Interviewer: The target is a STAS-domain NTP binding protein from Pseudomonadota: MIACDGERCRLGGAVTVDSVGGLLRELEPHLRGGVAELDFSAVEAADSAALALIFSAMRTARQEGRALRCTGMPASFTILADLYGVSDLLQA

The starting antibody Fv is: VH: QVQLVQSGAEVKKPGASVKVSCKAFGYNFIEYIIHWVRQAPGQGLEWVGWINPDFDITYYAQKFQGRVTMTRDTSISTAYMELSRLRSDDTAVYYCARSHTSYHSGLDSWGQGTMVTVSS VL: DIQMTQSPSSVSASVGDRVTIACQASQYISNFLNWYQQRPGKAPQLLIYKASTLQSGVPSRFSGSGSGTDFTLTINSLQPEDFATYYCQQDYIRLLTFGGGTKLEIK

In silico complex, binder last:
């Protein structure tokens, strides 16, 4: 689920292979409408698809002229990014 | 201190091109979008477009599509705007201005402006 | 495009007066509305961003309010240096647009 207010969207629940497609479709108009921060502090479950969500959202934000900030990421995001050799890409 | 310094005034004939430079001082150049905004004599502000200097990504107002090119050289912290096929109604002061890429900051610093005069 | 309509186009006022300038967007822009002051012969200067946040160094007599489509800039107790042209500008979408301006003249 996604709750957006001003320049921030908070994601909650699962960010997994089963949910990422729907989350991205819901995020897109917000990313194109001024959102500059994704907050993951309410995420309860994640797999490697969470990284795909983040990189896709960053690419959309870049097209809008923004360096998207990702906050509240659980340790599993950092571990997954390290495992796949993409930790530098999360430090936008 | 943050400063945007633009190239000097230009006088051009219809059909020519002009290239205006905007050199940035006092901040990390790739953290800010450079916008170009023009103002015809006695008129309001008109946005031309922006460049994201980190990724060399541009977006132009429809009115200027096909006639404007925005570029940058990150090694000298300088942005450029080139406007081609000039006409008399392109006569204006052209400003560069910056906005932050990660936060909504508005156009928080402006260059001094470059007068471009298009006359036969 | 998101059109920005400012009103009035000009206003005459005296030092010490309270002045209100309106800006209306043609569609919803949340609070992504900025205000600029331009003195004659000078570049514009940012006063307010995100509808109501004062830029550093801007006197507290300036305030902004509104969200959605209707926005207001208020100047309390006008000073001689406040006689200038004021512009609103939206940055809700990547295509930025300015209002037509409001010229504030000394009475």
């Amino acid at each position: 689920m996604i709750a957006c207010d001003g320049e921030r969207c908070r994601l909650g629940g699962a960010v997994t292979v089963d949910s990422v497609g729907g989350l991205l479709r819901e995020l897109e108009p917000h990313l194109r409408g001024g959102v500059a921060e994704l907050d993951f502090s309410a995420v309860e479950a994640a797999d490697s698809a969470a990284l795909a969500l983040i990189f896709s959202a960053m690419r959309t934000a870049r097209q809008e002229g923004r360096a998207l900030r990702c906050t509240g990421m659980p340790a599993s995001f950092t571990i997954l990014a390290d495992l796949y050799g993409v930790s530098d890409l999360l430090q936008a | 201190q943050v400063q945007l310094v633009q190239s000097g005034a230009e006088v051009k004939k219809p059909g020519a091109s002009v290239k205006v430079s905007c050199k940035a001082f006092g901040y990390n150049f790739i953290e800010y979008i450079i916008h170009w905004v023009r103002q015809a004599p006695g008129q309001g502000l008109e946005w031309v477009g922006w460049i994201n200097p980190d990724f060399d990504i541009t977006y132009y107002a429809q009115k200027f599509q096909g006639r404007v090119t925005m570029t940058r050289d990150t090694s000298i912290s300088t942005a450029y705007m080139e406007l081609s096929r000039l006409r008399s109604d392109d006569t204006a002061v052209y400003y560069c201005a910056r906005s932050h890429t990660s936060y909504h900051s508005g156009l928080d610093s402006w260059g001094q402006g470059t007068m471009v005069t298009v006359s036969s | 495009d998101i059109q920005m309509t400012q009103s009035p186009s000009s206003v005459s006022a005296s030092v010490g007066d309270r002045v209100t300038i309106a800006c209306q967007a043609s569609q919803y822009i949340s609070n992504f509305l900025n205000w600029y002051q331009q003195r004659p012969g000078k570049a514009p200067q940012l006063l307010i961003y995100k509808a109501s946040t004062l830029q550093s160094g801007v006197p507290s007599r300036f305030s902004g309010s509104g969200s959605g489509t209707d926005f207001t800039l208020t100047i309390n107790s006008l000073q001689p240096e406040d006689f200038a042209t004021y512009y609103c500008q939206q940055d809700y979408i990547r295509l930025l647009t300015f209002g037509g301006g409001t010229k504030l003249e000394i009475k």

Where do they meet?

Designer: Mostly on target loops: Gly6 and Glu7, Gly33 to Ala36, and Gly65 to Ala67. Helices contribute Arg32 and Arg62 to Glu64, and a strand contributes Arg69. Antibody residues are marked VH or VL and numbered sequentially along each chain. Every structure and binding outcome here is computed, with nothing measured.

Interviewer: VL Phe32 rests against target Glu7 and Gly34. What does VL p.Phe32Tyr do?

Designer: Predicted affinity decreases sharply, and no reliable bound arrangement emerges. Tyrosine adds only a hydroxyl, so the ring tip may lack room or a partner for a polar group.

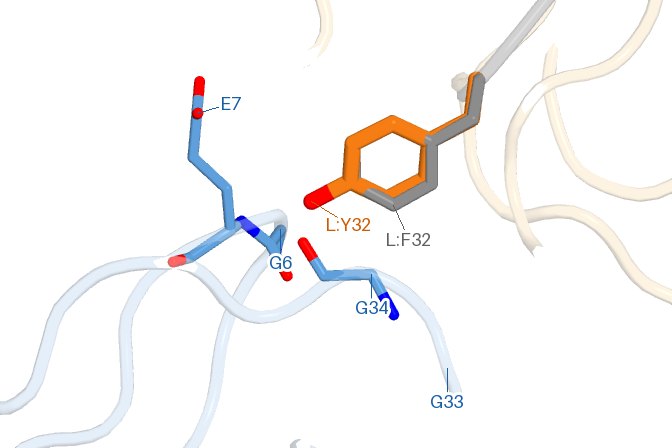
VL p.Phe32Tyr near target Glu7 and Gly34, with the old side chain gray, the new one orange and target residues blue. Here and below, any dashes link polar atoms that lie close in one sampled model; the text goes by what most predictions agree on, which may be fewer bonds.

Interviewer: VL Ser30, in CDR-L1, has no consistent target contact. What about VL p.Ser30Asn?

Designer: It is strongly favored by the calculation and becomes the reference for subsequent mutants. The asparagine hydrogen-bonds to the target Gly6 backbone, probably thanks to its longer reach. Elsewhere, VH Asn52 gains a hydrogen bond to the target Gly65 backbone, and VL Tyr92 pairs backbones with target Gly34.

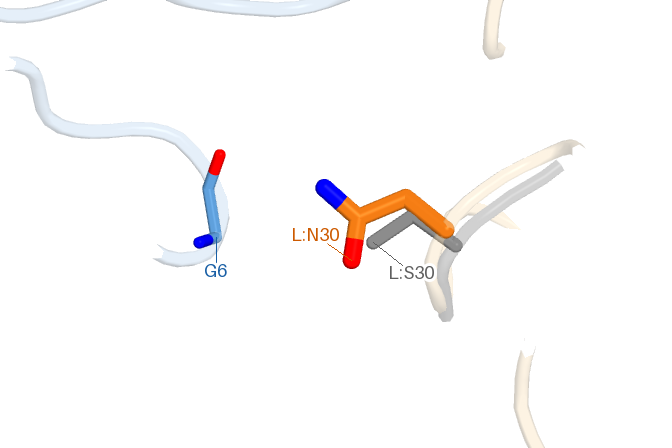
VL p.Ser30Asn beside target Gly6.

Interviewer: VH p.Trp50Leu replaces a CDR-H2 ring lying against target Glu64 and Gly65. How does it fare?

Designer: Predicted affinity decreases steeply, leaving the pose uncertain. Glycine exposes the backbone to a broad, flat ring, and leucine probably cannot cover the same surface.

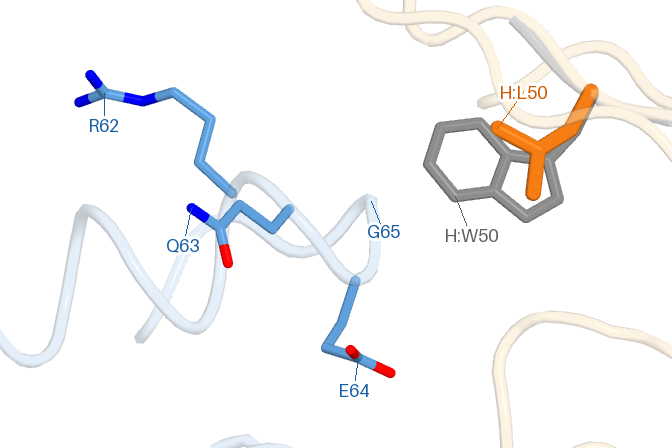
VH p.Trp50Leu with target Arg62 through Gly65.

Interviewer: And VL p.Asn30Trp, at the residue now bonded to target Gly6?

Designer: That mutant is disfavored by the calculation. Tryptophan leans on target Asp5 and Gly6, and VL Tyr92 on Gly34, but the hydrogen bonds that arrived with asparagine disappear. Extra packing seems a poor exchange for them.

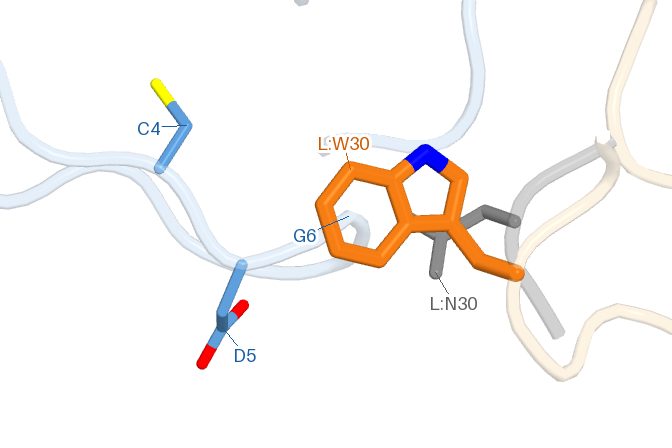
VL p.Asn30Trp with target Cys4, Asp5 and Gly6.

Interviewer: In CDR-L3, VL Arg94 forms a salt bridge with target Glu64 and bonds to the Gln63 backbone, while sitting near the like charge of target Arg32. What happens with VL p.Arg94Gln?

Designer: There is a large decrease in predicted affinity, with no dependable pose. Neutral glutamine cannot form the salt bridge, which likely matters more than any repulsion it relieves.

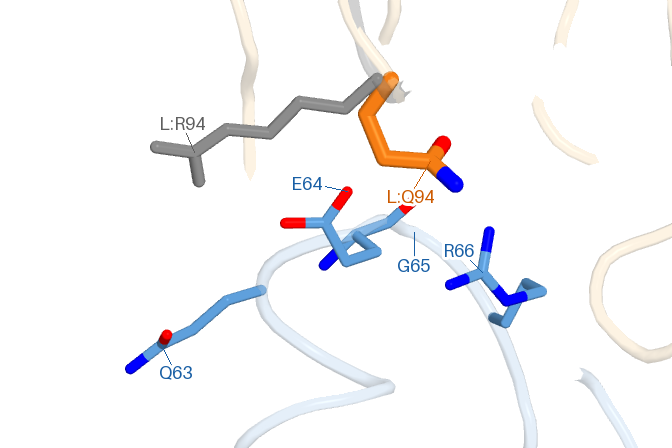
VL p.Arg94Gln with target Gln63 through Arg66.

Interviewer: In CDR-H3, VH Ser102 hydrogen-bonds to the target Ala67 backbone and, through its own backbone, to Arg69. Suppose VH p.Ser102Asn comes with VL p.Phe32Ile, which replaces the ring on target Glu7 and Gly34?

Designer: The pair is heavily disfavored by the calculation, and the antibody cannot be placed reliably. Altered hydrogen-bond geometry or the missing ring could be responsible; this mutant cannot separate them.

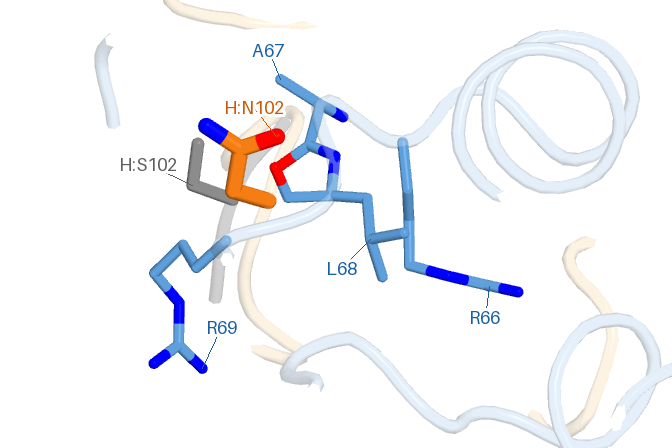
VH p.Ser102Asn with target Arg66 through Arg69.

Interviewer: VL Tyr92 covers target Gly33 and pairs backbones with Gly34. What follows from VL p.Tyr92His?

Designer: Predicted affinity decreases greatly. Yet histidine keeps both contacts and adds a hydrogen bond to the Gly33 backbone. VH Asn52 loses its bond to target Gly65, but the contacts do not readily explain so large a drop.

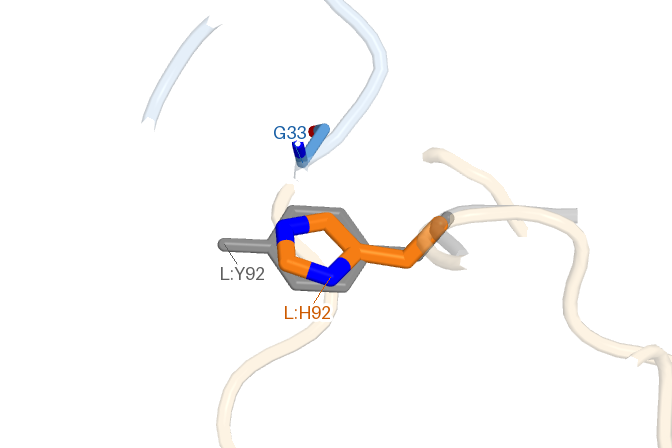
VL p.Tyr92His beside target Gly33.

Interviewer: What about VH p.Ser102Ile alone, at the serine contacting target Ala67 and Arg69?

Designer: It is strongly disfavored by the calculation, with no trustworthy complex. Isoleucine has no side-chain donor for the Ala67 backbone, and its branching may also fit poorly.

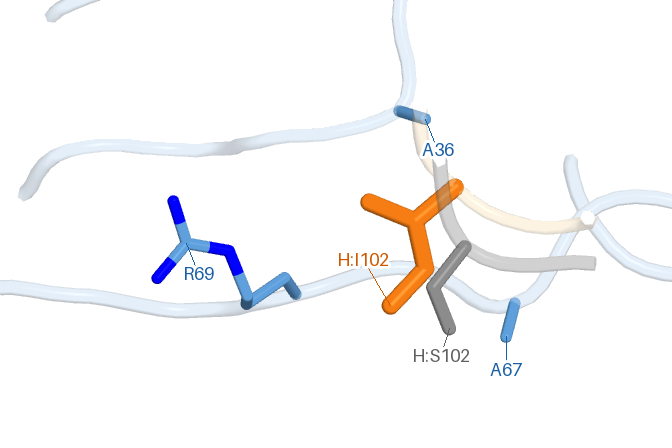
VH p.Ser102Ile with target Ala36, Ala67 and Arg69.

Interviewer: Next door, VH Thr101 makes a backbone-to-backbone hydrogen bond with target Ala67. Does VH p.Thr101Gln matter?

Designer: Predicted affinity increases, making this the new reference. Glutamine keeps that bond and also packs against Ala67, as VH Phe55 now does. The salt bridge between VL Lys50 and target Glu7 is lost, but the closer packing apparently outweighs it.

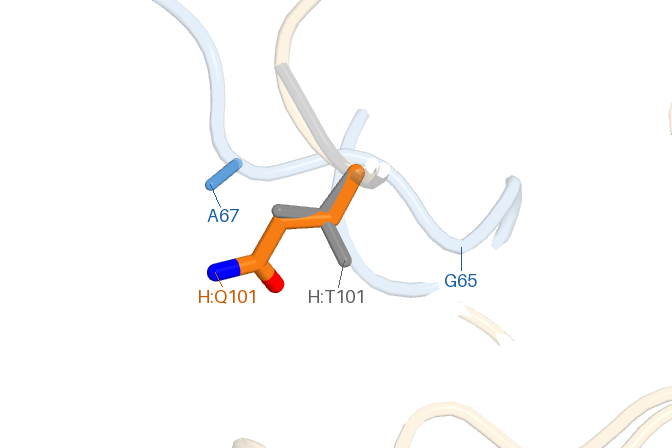
VH p.Thr101Gln with target Gly65 and Ala67.

Interviewer: On that background, VH p.Ser102Phe puts a ring where serine meets target Ala67 and Arg69. What is the result?

Designer: A steep decrease in predicted affinity, and an unresolved pose. Like isoleucine, phenylalanine offers no side-chain hydrogen bond, which may be the shared problem.

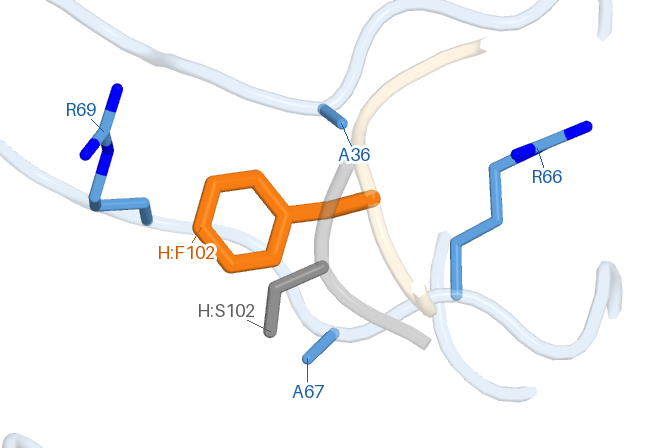
VH p.Ser102Phe with target Ala36, Arg66, Ala67 and Arg69.

Interviewer: And VL p.Phe32Ser, placing a small polar residue against target Glu7 and Gly34?

Designer: It is heavily disfavored by the calculation, and no convincing pose remains. Serine probably leaves the ring's space empty. Taken with tyrosine, it suggests a close fit to phenylalanine itself.

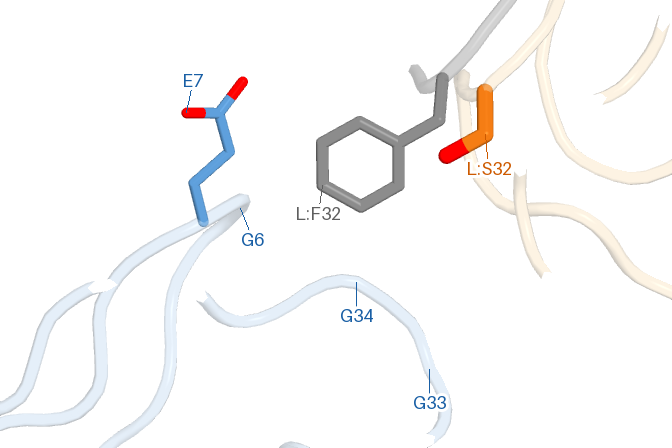
VL p.Phe32Ser with target Gly6, Glu7, Gly33 and Gly34.

Interviewer: VH Ser102 and VH Tyr103 both lie against target Arg69. How do VH p.Ser102Arg and VH p.Tyr103Leu do together?

Designer: Predicted affinity decreases sharply, with no reliable contacts to inspect. The new arginine might repel Arg69, while leucine removes an aromatic face suited to it. Neither substitution can be blamed alone.

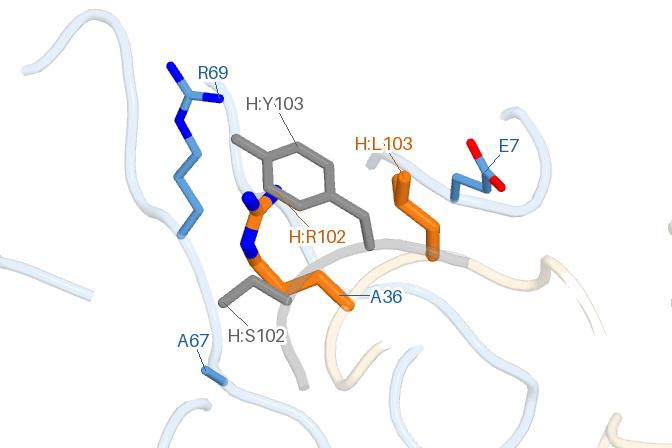
VH p.Ser102Arg and VH p.Tyr103Leu with target Glu7, Ala36, Ala67 and Arg69.

Interviewer: Neither VL Asn31 nor VL Asp91 consistently touches the target. What of VL p.Asn31Leu with VL p.Asp91Glu?

Designer: This mutant is favored by the calculation, and both substitutions join the reference. The leucine only grazes target Gly6, and the glutamate just brushes target Arg66. The salt bridge from VL Lys50 to target Glu7 returns, so the benefit may be indirect, perhaps through loop positioning. It cannot be assigned to either substitution separately.

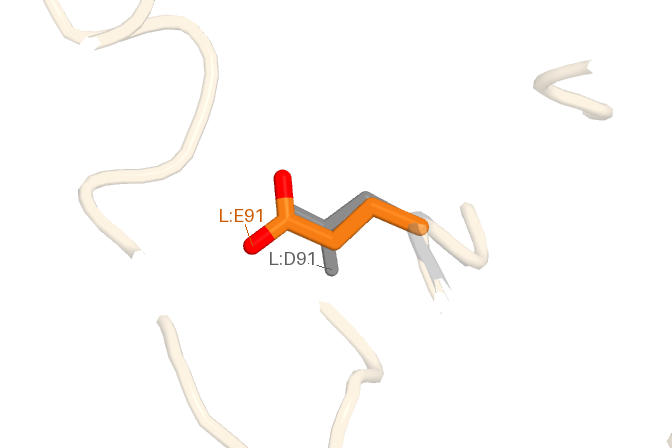
A close-up of VL p.Asp91Glu.

Interviewer: VH Asn52 bonds to the target Gly65 backbone, and VL Arg94 holds target Gln63 and Glu64. What if VH p.Asn52His accompanies VL p.Arg94Asn?

Designer: Predicted affinity decreases. Histidine rests on Gly65 without the hydrogen bond. The new asparagine hydrogen-bonds to Glu64 but gives up the salt bridge and the Gln63 bond. Added packing, of VH Phe55 on target Arg66 and VL Leu31 on target Gly6, seemingly fails to repay the combined losses.

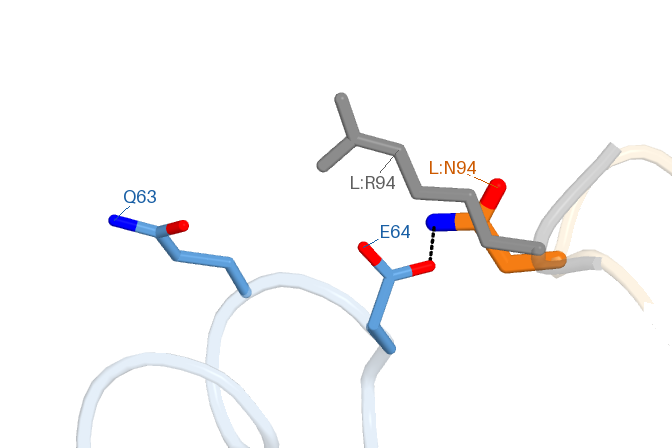
VL p.Arg94Asn with target Gln63 and Glu64.

Interviewer: Back at the serine bonded to target Ala67 and Arg69, how does VH p.Ser102His compare with the reference?

Designer: It is disfavored by the calculation, though the pose holds. Histidine keeps both hydrogen bonds and touches target Ala67, Arg69 and Ala92. Size alone therefore seems not to govern this position: a suitably placed donor may preserve the arrangement, with serine still the easier fit.

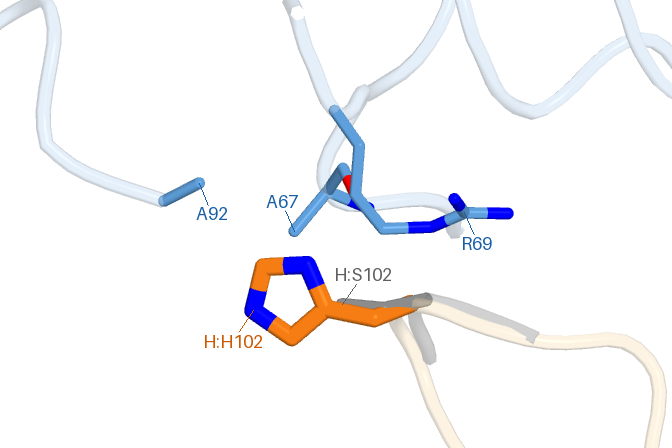
VH p.Ser102His with target Ala67, Arg69 and Ala92.

Interviewer: In CDR-H2, VH Ile57 leans on target Arg62. What does VH p.Ile57Val change?

Designer: Predicted affinity is essentially unchanged, and the reference keeps isoleucine. The shorter valine scarcely reaches Arg62, so that contact seems to contribute little, perhaps because VH Phe55 also covers it.

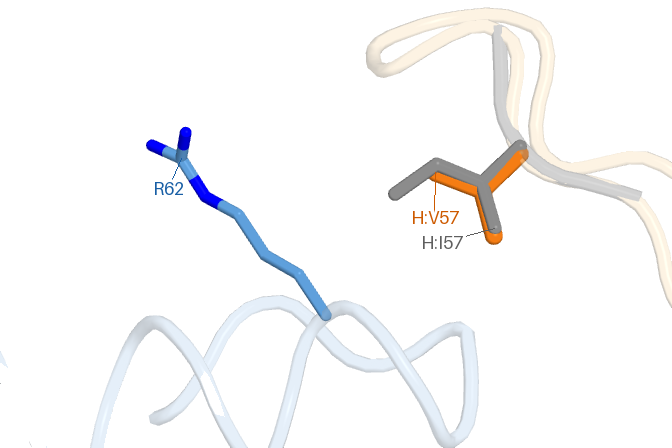
VH p.Ile57Val beside target Arg62.

Interviewer: Which design ranks highest overall?

Designer: The one carrying VH p.Thr101Gln with VL p.Ser30Asn, p.Asn31Leu and p.Asp91Glu. Its interface is confidently modelled, and it is strongly favored by the calculation over the start: VH: QVQLVQSGAEVKKPGASVKVSCKAFGYNFIEYIIHWVRQAPGQGLEWVGWINPDFDITYYAQKFQGRVTMTRDTSISTAYMELSRLRSDDTAVYYCARSHQSYHSGLDSWGQGTMVTVSS VL: DIQMTQSPSSVSASVGDRVTIACQASQYINLFLNWYQQRPGKAPQLLIYKASTLQSGVPSRFSGSGSGTDFTLTINSLQPEDFATYYCQQEYIRLLTFGGGTKLEIK

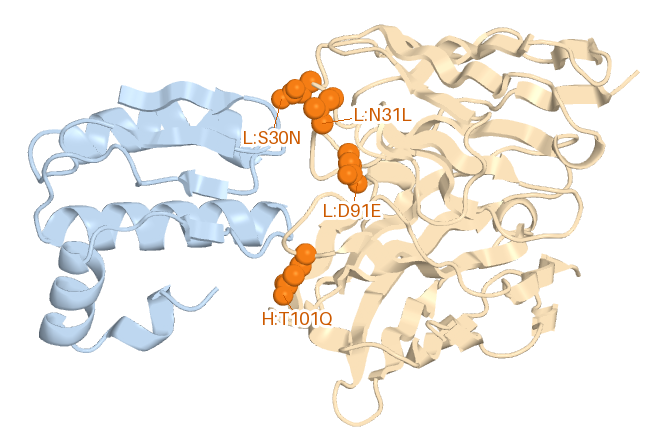
The whole final complex, with the target pale blue, the antibody pale orange and side chains differing from the start as orange spheres.

Interviewer: So what does this target want from a binder?

Designer: The predictions favor hydrogen bonds to its exposed loop backbone: asparagine at VL 30 for target Gly6, serine at VH 102 for target Ala67, and probably asparagine at VH 52 for target Gly65. They favor particular aromatic rings over its glycines, namely VH Trp50, VL Phe32 and VL Tyr92, along with arginine at VL 94 facing target Glu64 and glutamine at VH 101 against target Ala67. VL Leu31 and VL Glu91 help when introduced together, while VH 57 accepts isoleucine or valine.

They argue against neutralizing VL 94, trading hydrogen bonds to the target backbone for bulk at VL 30 or VH 102, and altering those rings, even by a single hydroxyl at VL 32.